Scientist: The binder covers a surface of helices and loops, with a bit of strand, on SixA, a phosphohistidine phosphatase from Gammaproteobacteria.

The target sequence is: MRHGDAVSRANTDAERPLSERGIAEAESMVDTLLAEPPGLIWVSPYLRAQQTKDAVVAGLTQQGCNPLVETVEGITPDDHPMAVLALLSRYQESADQAQGPLLLVSHNPLVSLLLSVLTEGHAQPSIGMATASIACLQGDVFASGSMILEWYKTPGI

The starting minibinder is: MELDEEFSRRFSSRLDREKRLRIKRALDALEFGGFKTPESYEHQLEVIHGYIKRLYEEENGEKISDEDVRRYMAALLREVRRERAQQ

Here is the predicted structure of the unmutated complex.
Amino acid sequence: MRHGDAVSRANTDAERPLSERGIAEAESMVDTLLAEPPGLIWVSPYLRAQQTKDAVVAGLTQQGCNPLVETVEGITPDDHPMAVLALLSRYQESADQAQGPLLLVSHNPLVSLLLSVLTEGHAQPSIGMATASIACLQGDVFASGSMILEWYKTPGI
Amino acid sequence: MELDEEFSRRFSSRLDREKRLRIKRALDALEFGGFKTPESYEHQLEVIHGYIKRLYEEENGEKISDEDVRRYMAALLREVRRERAQQ
Repeated sequence: MRHGDAVSRANTDAERPLSERGIAEAESMVDTLLAEPPGLIWVSPYLRAQQTKDAVVAGLTQQGCNPLVETVEGITPDDHPMAVLALLSRYQESADQAQGPLLLVSHNPLVSLLLSVLTEGHAQPSIGMATASIACLQGDVFASGSMILEWYKTPGI
Repeated sequence: MELDEEFSRRFSSRLDREKRLRIKRALDALEFGGFKTPESYEHQLEVIHGYIKRLYEEENGEKISDEDVRRYMAALLREVRRERAQQ
């Protein structure tokens, strides 16, 4: 998931909050997530990602879904997609995996690069992920080109 | 001693076809994907190796050696390189 629309002005990029539209975008994606509720959410430390996670978790919790939430330092805008694959592979090897899908709440360019790497095996994205959009990937291993894009959904608003 | 082609065919016959194709895509992406360092290359090889071993052992109820997995991966990599050389 890419974070929702964010305001253009802040003291630092990491402190740019969601706009009112960005909050509404994130809230509109709750029904999409309810079809396959995440067991674990990895979220960037950046404010706009945290606020996107808060809006999504509030909606999920209201429907009786209570995902685990972890802030992950390695999924900020400028992090390398291959480093994220390493994080994903370590999670897959761990004994403490949550039940259900893993949801990443992160940023462009990283999420668009990660989508291309996992599904096409190169970092030349054919899709620039829209704000609050979700790409659902299916696969058994976090290797380049090893996964299938099952669906890609954007906010209706 | 079993020839590498005969070994690879026998090994492949013990794996689900869709998952074999995903393994081959992963190896092709690793060799020709363009965004790798030596460290990420070695890490991805280890990830794919562990996946092949897990998949084989789960689908067949049999243990396999790391040497057999490496032999299979080497055969698939040769196939991938051959196919790319024909493009």

Colleague: All structures and binding effects here are computed, with none measured. Each step is compared with the parent, the best design so far.

Scientist: In binder helix 2, R22 lies against target I148, and A29 against G121 and S144. By your estimate, does R22Q with A29M strengthen, weaken or preserve binding?

Colleague: Weakens it greatly, by this estimate. No reliable bound arrangement emerges. Methionine may crowd the loop backbone that alanine fits against, or glutamine may cover I148 poorly.

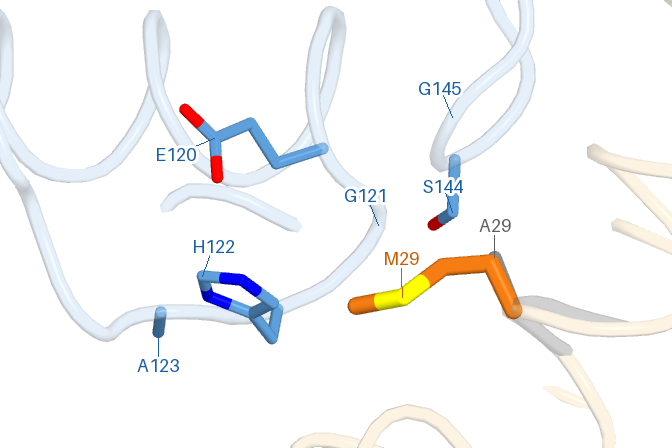
A29M near target G121 and S144, overlaid on the parent's pose, with the old side chain gray, the new orange and target residues blue. Dashes in these pictures mark polar contacts in a single prediction; a bond that most other predictions lack is treated as absent in the text.

Scientist: In binder helix 3, Q44 contacts target M82 and A143 and hydrogen-bonds to the F142 and S144 backbone, while V47 grazes S89, V141 and F142. Would Q44V with V47A bind any differently?

Colleague: Yes, far more weakly in the prediction, with no dependable placement. Valine cannot make glutamine's side-chain hydrogen bonds, a plausible cause, though V47A may contribute.

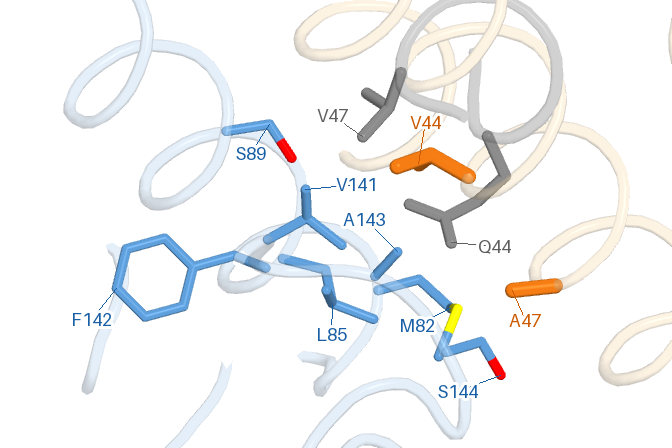
Q44V and V47A beside target M82 and V141 to S144.

Scientist: Binder H43, in helix 3, rests on target A86. Should I expect H43N, with A29L facing G121 and S144, to leave binding intact or change it?

Colleague: Expect a large change for the worse. The binder's position becomes uncertain. Leucine may be too bulky there, or asparagine too small to cover A86.

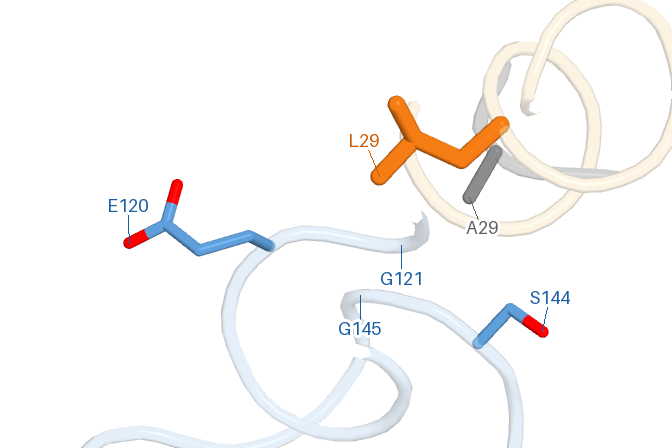
A29L beside target G121 and S144.

Scientist: What is your estimate for Q44L and V47Q, at the binder's backbone-bonding glutamine and lightly touching valine?

Colleague: Much weaker predicted binding, without a credible docked structure. Leucine approaches glutamine's size but lacks its amide, again suggesting those hydrogen bonds matter, although V47Q confounds the comparison.

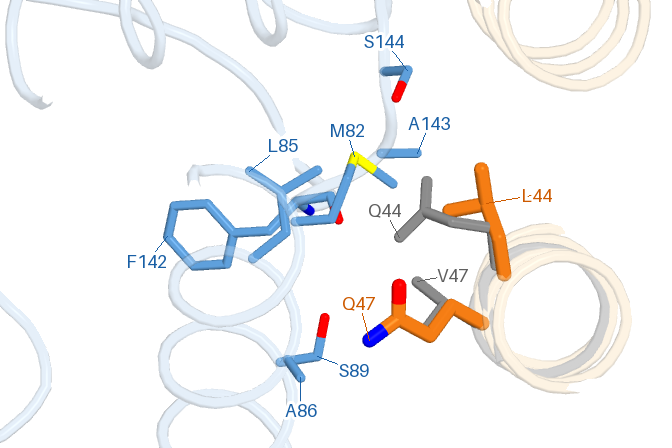
Q44L and V47Q near target S89 and F142 to S144, overlaid on the parent's pose.

Scientist: Binder A26, in helix 2, brushes target A143, S144 and S146, and R54, in helix 3, hydrogen-bonds to the D140 backbone. Would A26Y with R54Y make a difference?

Colleague: Yes, predicted binding is far weaker, and no trustworthy complex forms. A ring may not fit at 26, and losing arginine removes a positive charge near acidic D140.

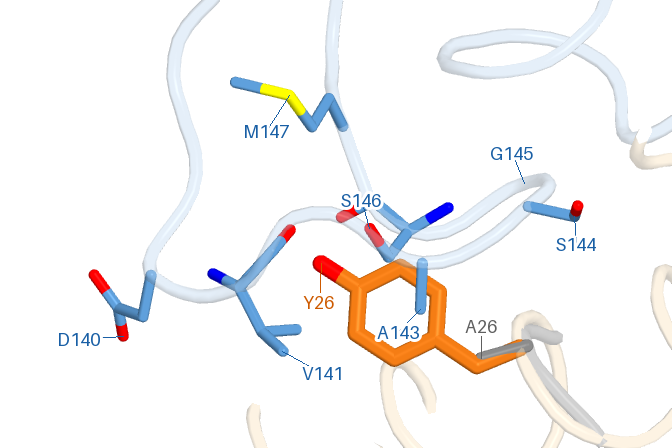
A26Y near target A143 to S146, overlaid on the parent's pose.

Scientist: Binder loop residue F35 only skims target H80, M82 and A123. Should I expect F35L, with A26S beside S144, to change binding?

Colleague: Yes, for the better, as modelled, and this becomes the parent. S26 hydrogen-bonds to the S144 backbone, and L35 nestles against M82, V117, H122 and A123. A small hydroxyl and a branched hydrophobic side chain seem to fit these spots, though the credit cannot be divided.

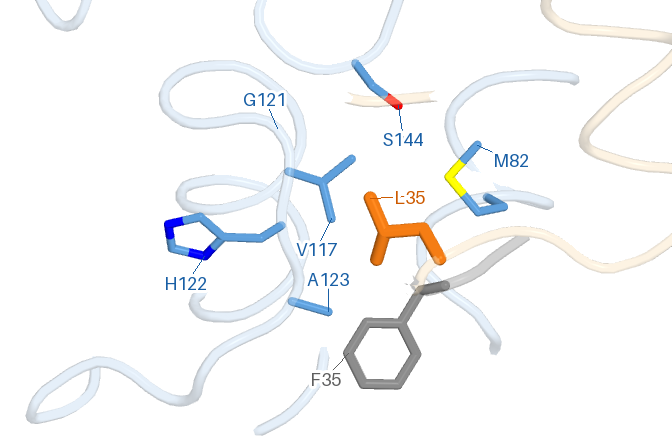
F35L among target M82, V117, H122 and A123.

Scientist: Binder E18 and L30, in helix 2, have no lasting target contact. Do E18G and L30V strengthen, weaken or preserve binding?

Colleague: They strengthen it, by this estimate, and both are carried forward. G18 stays clear of the target, V30 just reaches S144, and binder Q44 loses its hydrogen bond to F142. The contacts don't explain the gain.

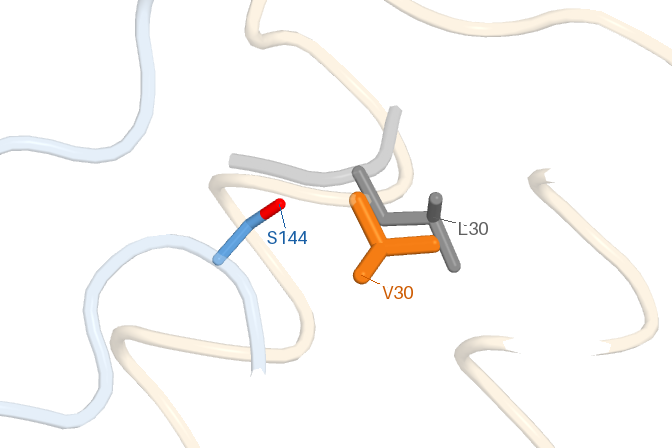
L30V near target S144.

Scientist: Binder S40, in helix 3, sits against target M82. Would S40Y, with A29S against G121 and S144, bind differently from this parent?

Colleague: Yes, more weakly, as computed. Both residues keep their partners, but binder L35 loses target H122, and binder I48 loses the contact it has in the parent with A143. Either replacement might nudge the binder out of position.

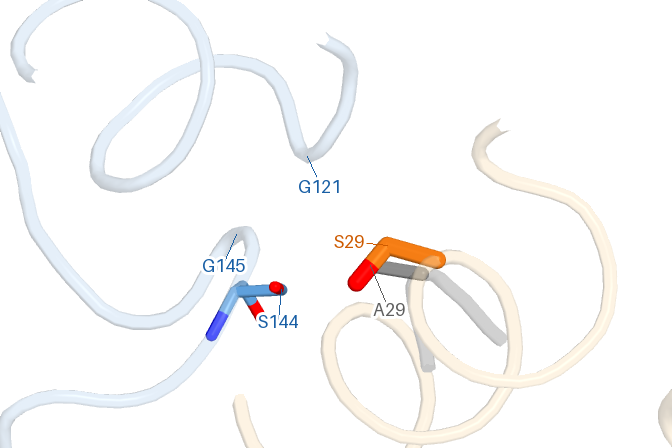
A29S beside target G121, S144 and G145.

Scientist: Binder Y51, in helix 3, lies against target D140 and V141 and hydrogen-bonds to D140. Should Y51L, with R22M over I148, leave binding intact?

Colleague: The prediction is a large change for the worse, with no convincing placement. Leucine lacks tyrosine's hydroxyl and flat ring, while methionine lacks arginine's charge. Either loss could matter.

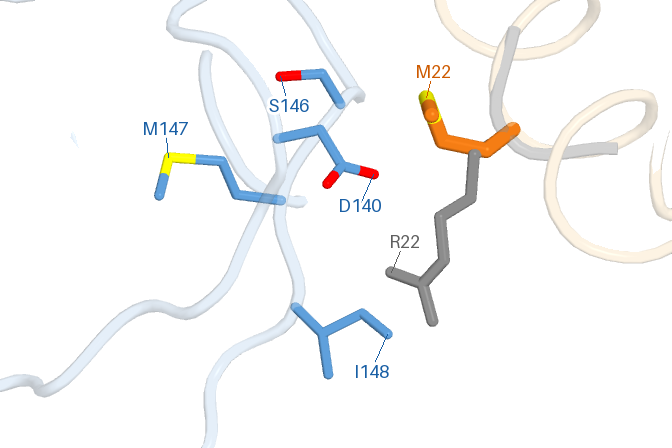
R22M near target D140 and I148.

Scientist: Binder I48, in helix 3, contacts target A143. What is your estimate for I48L with S40Y over M82?

Colleague: Binding is roughly preserved, by this estimate, so the parent stays. L48 retains A143, while Y40 contacts M82 and L85 and hydrogen-bonds to S144. Binder H43 gains M82, but L35 and Q44 lose it, and L35 also loses H122. Gains and losses may cancel.

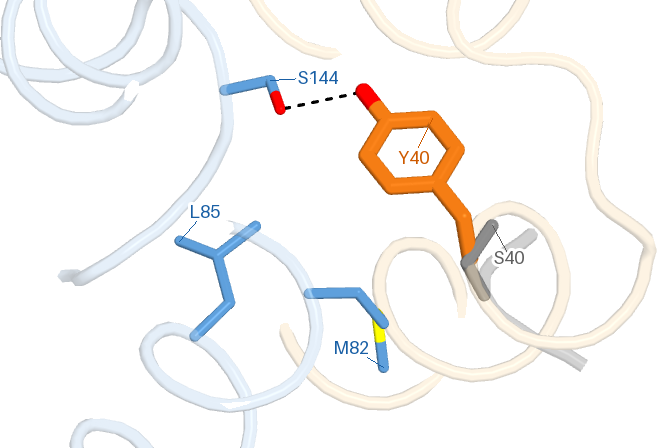
S40Y among target M82, L85 and S144.

Scientist: Binder Y72, in helix 4, has no persistent target contact. Would Y72I, with S40Y at M82, alter binding?

Colleague: Yes, it is predicted to be far weaker. I72 remains off the target, and Y40 contacts M82 and hydrogen-bonds to S144. Binder L35 loses H122, and Q44 and I48 both lose A143. Since the previous step tolerates Y40, I suspect Y72 supports the binder's fold.

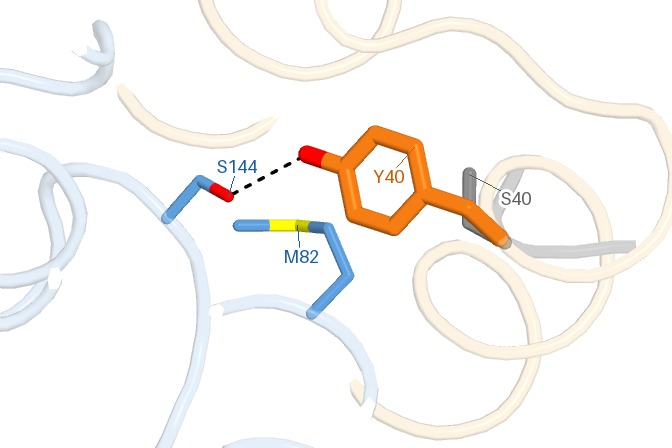
S40Y beside target M82 and S144.

Scientist: Binder S26 and Q44 each hydrogen-bond to the target's S144 backbone, and Q44 also contacts M82 and A143. Should I expect S26N with Q44F to change binding?

Colleague: Expect it to get much worse, with no well-defined complex. Both side chains grow, possibly crowding the loop, and phenylalanine cannot replace the amide's hydrogen bond.

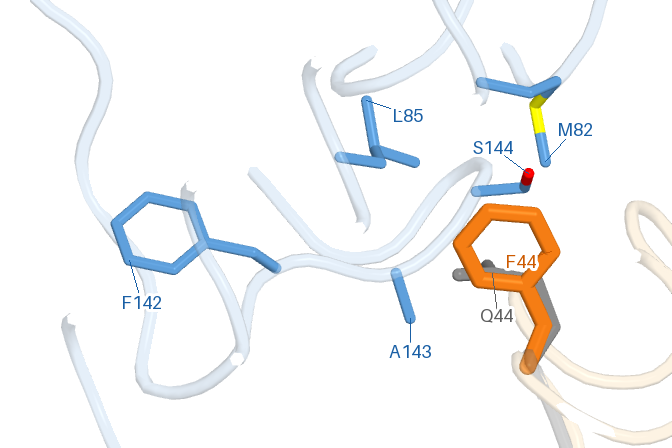
Q44F near target M82, A143 and S144, overlaid on the parent's pose.

Scientist: And your estimate for R22Q, over target I148, with Q44D, at that same S144 backbone?

Colleague: Greatly weakened, by this estimate, and the binder finds no assured position. Aspartate is polar but shorter, negatively charged and normally unable to donate a hydrogen bond. R22Q could also be responsible.

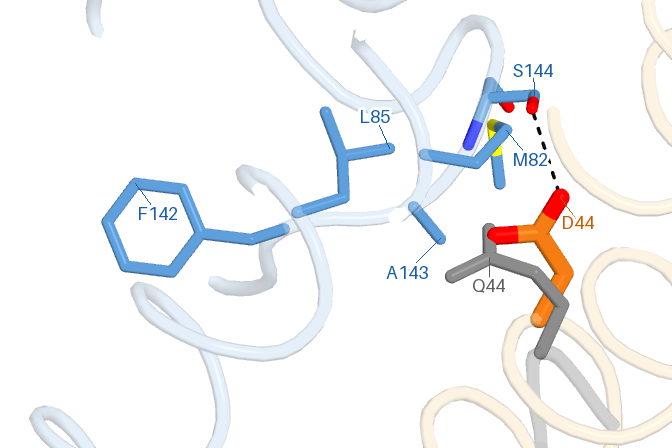
Q44D near target M82 and F142 to S144.

Scientist: Binder H43 rests on target A86, and in this parent R54 only grazes Q92 and D140. Would H43D with R54Q bind any differently?

Colleague: Yes, far more weakly, as modelled. Neither new residue keeps a stable target contact, and binder I48 loses A143. Shorter side chains probably fall out of reach, and the shift toward negative charge may be unwelcome near D140.

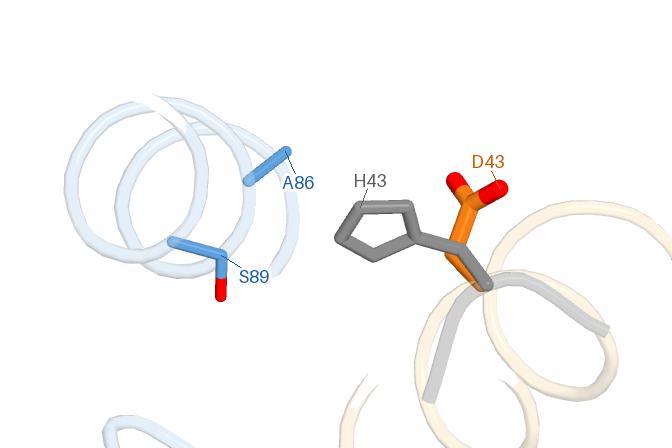
H43D near target A86 and S89.

Scientist: Binder T37, in the loop before helix 3, has no regular target contact. Should T37E, with S40Y over M82, leave binding intact or change it?

Colleague: Change it for the better, in the prediction, and both are kept. E37 lightly touches H80, and Y40 lies against H80 and M82, although binder L35 loses H122. Glutamate may help seat the ring by H80. Y40's outcomes vary with its accompanying replacement, so it cannot take the credit alone.

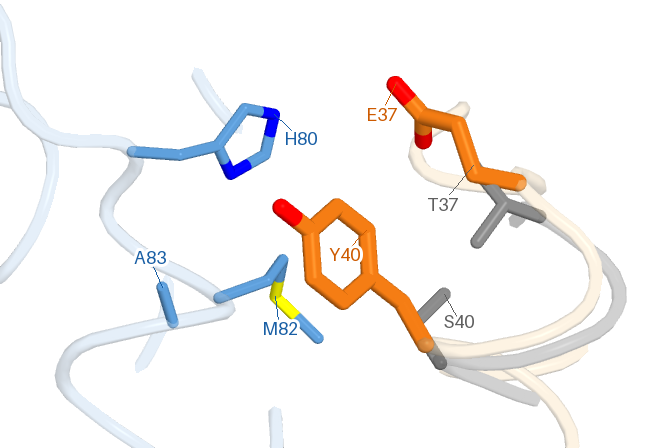
S40Y and T37E beside target H80, M82 and A83.

Scientist: Which design comes out best overall?

Colleague: That one, carrying E18G, A26S, L30V, F35L, T37E and S40Y. Its interface is confidently modelled, and its predicted binding is far better than the starting design's.

Its sequence is: MELDEEFSRRFSSRLDRGKRLRIKRSLDAVEFGGLKEPEYYEHQLEVIHGYIKRLYEEENGEKISDEDVRRYMAALLREVRRERAQQ

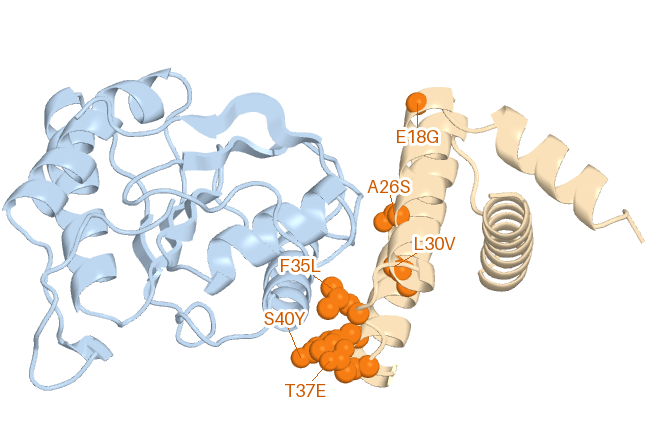
The whole final complex, with the target pale blue, the binder pale orange and side chains that differ from the start as orange spheres.

Scientist: So what does this target want from a binder?

Colleague: The predictions favor hydrogen bonds to its loop backbone: binder S26 and Q44 to S144, and R25 to T119 and G145. Around target D140 they favor positive charges and donors, with K19 forming a salt bridge, Y51 a hydrogen bond and R54 a bond to the backbone.

They also favor close-fitting cover: small A29 against target G121 and S144, hydrophobic L35 against M82, V117 and A123, and aromatic Y40, accompanied by E37, over H80 and M82. Binder R22 covers I148, H43 covers A86, and I48 covers A143.

They disfavor bulk at binder positions 26 and 29, losing the amide at 44, and replacing R22, H43, Y51, R54 or even Y72, which lies outside the interface. Because every replacement comes in a pair, each single-position preference remains an inference.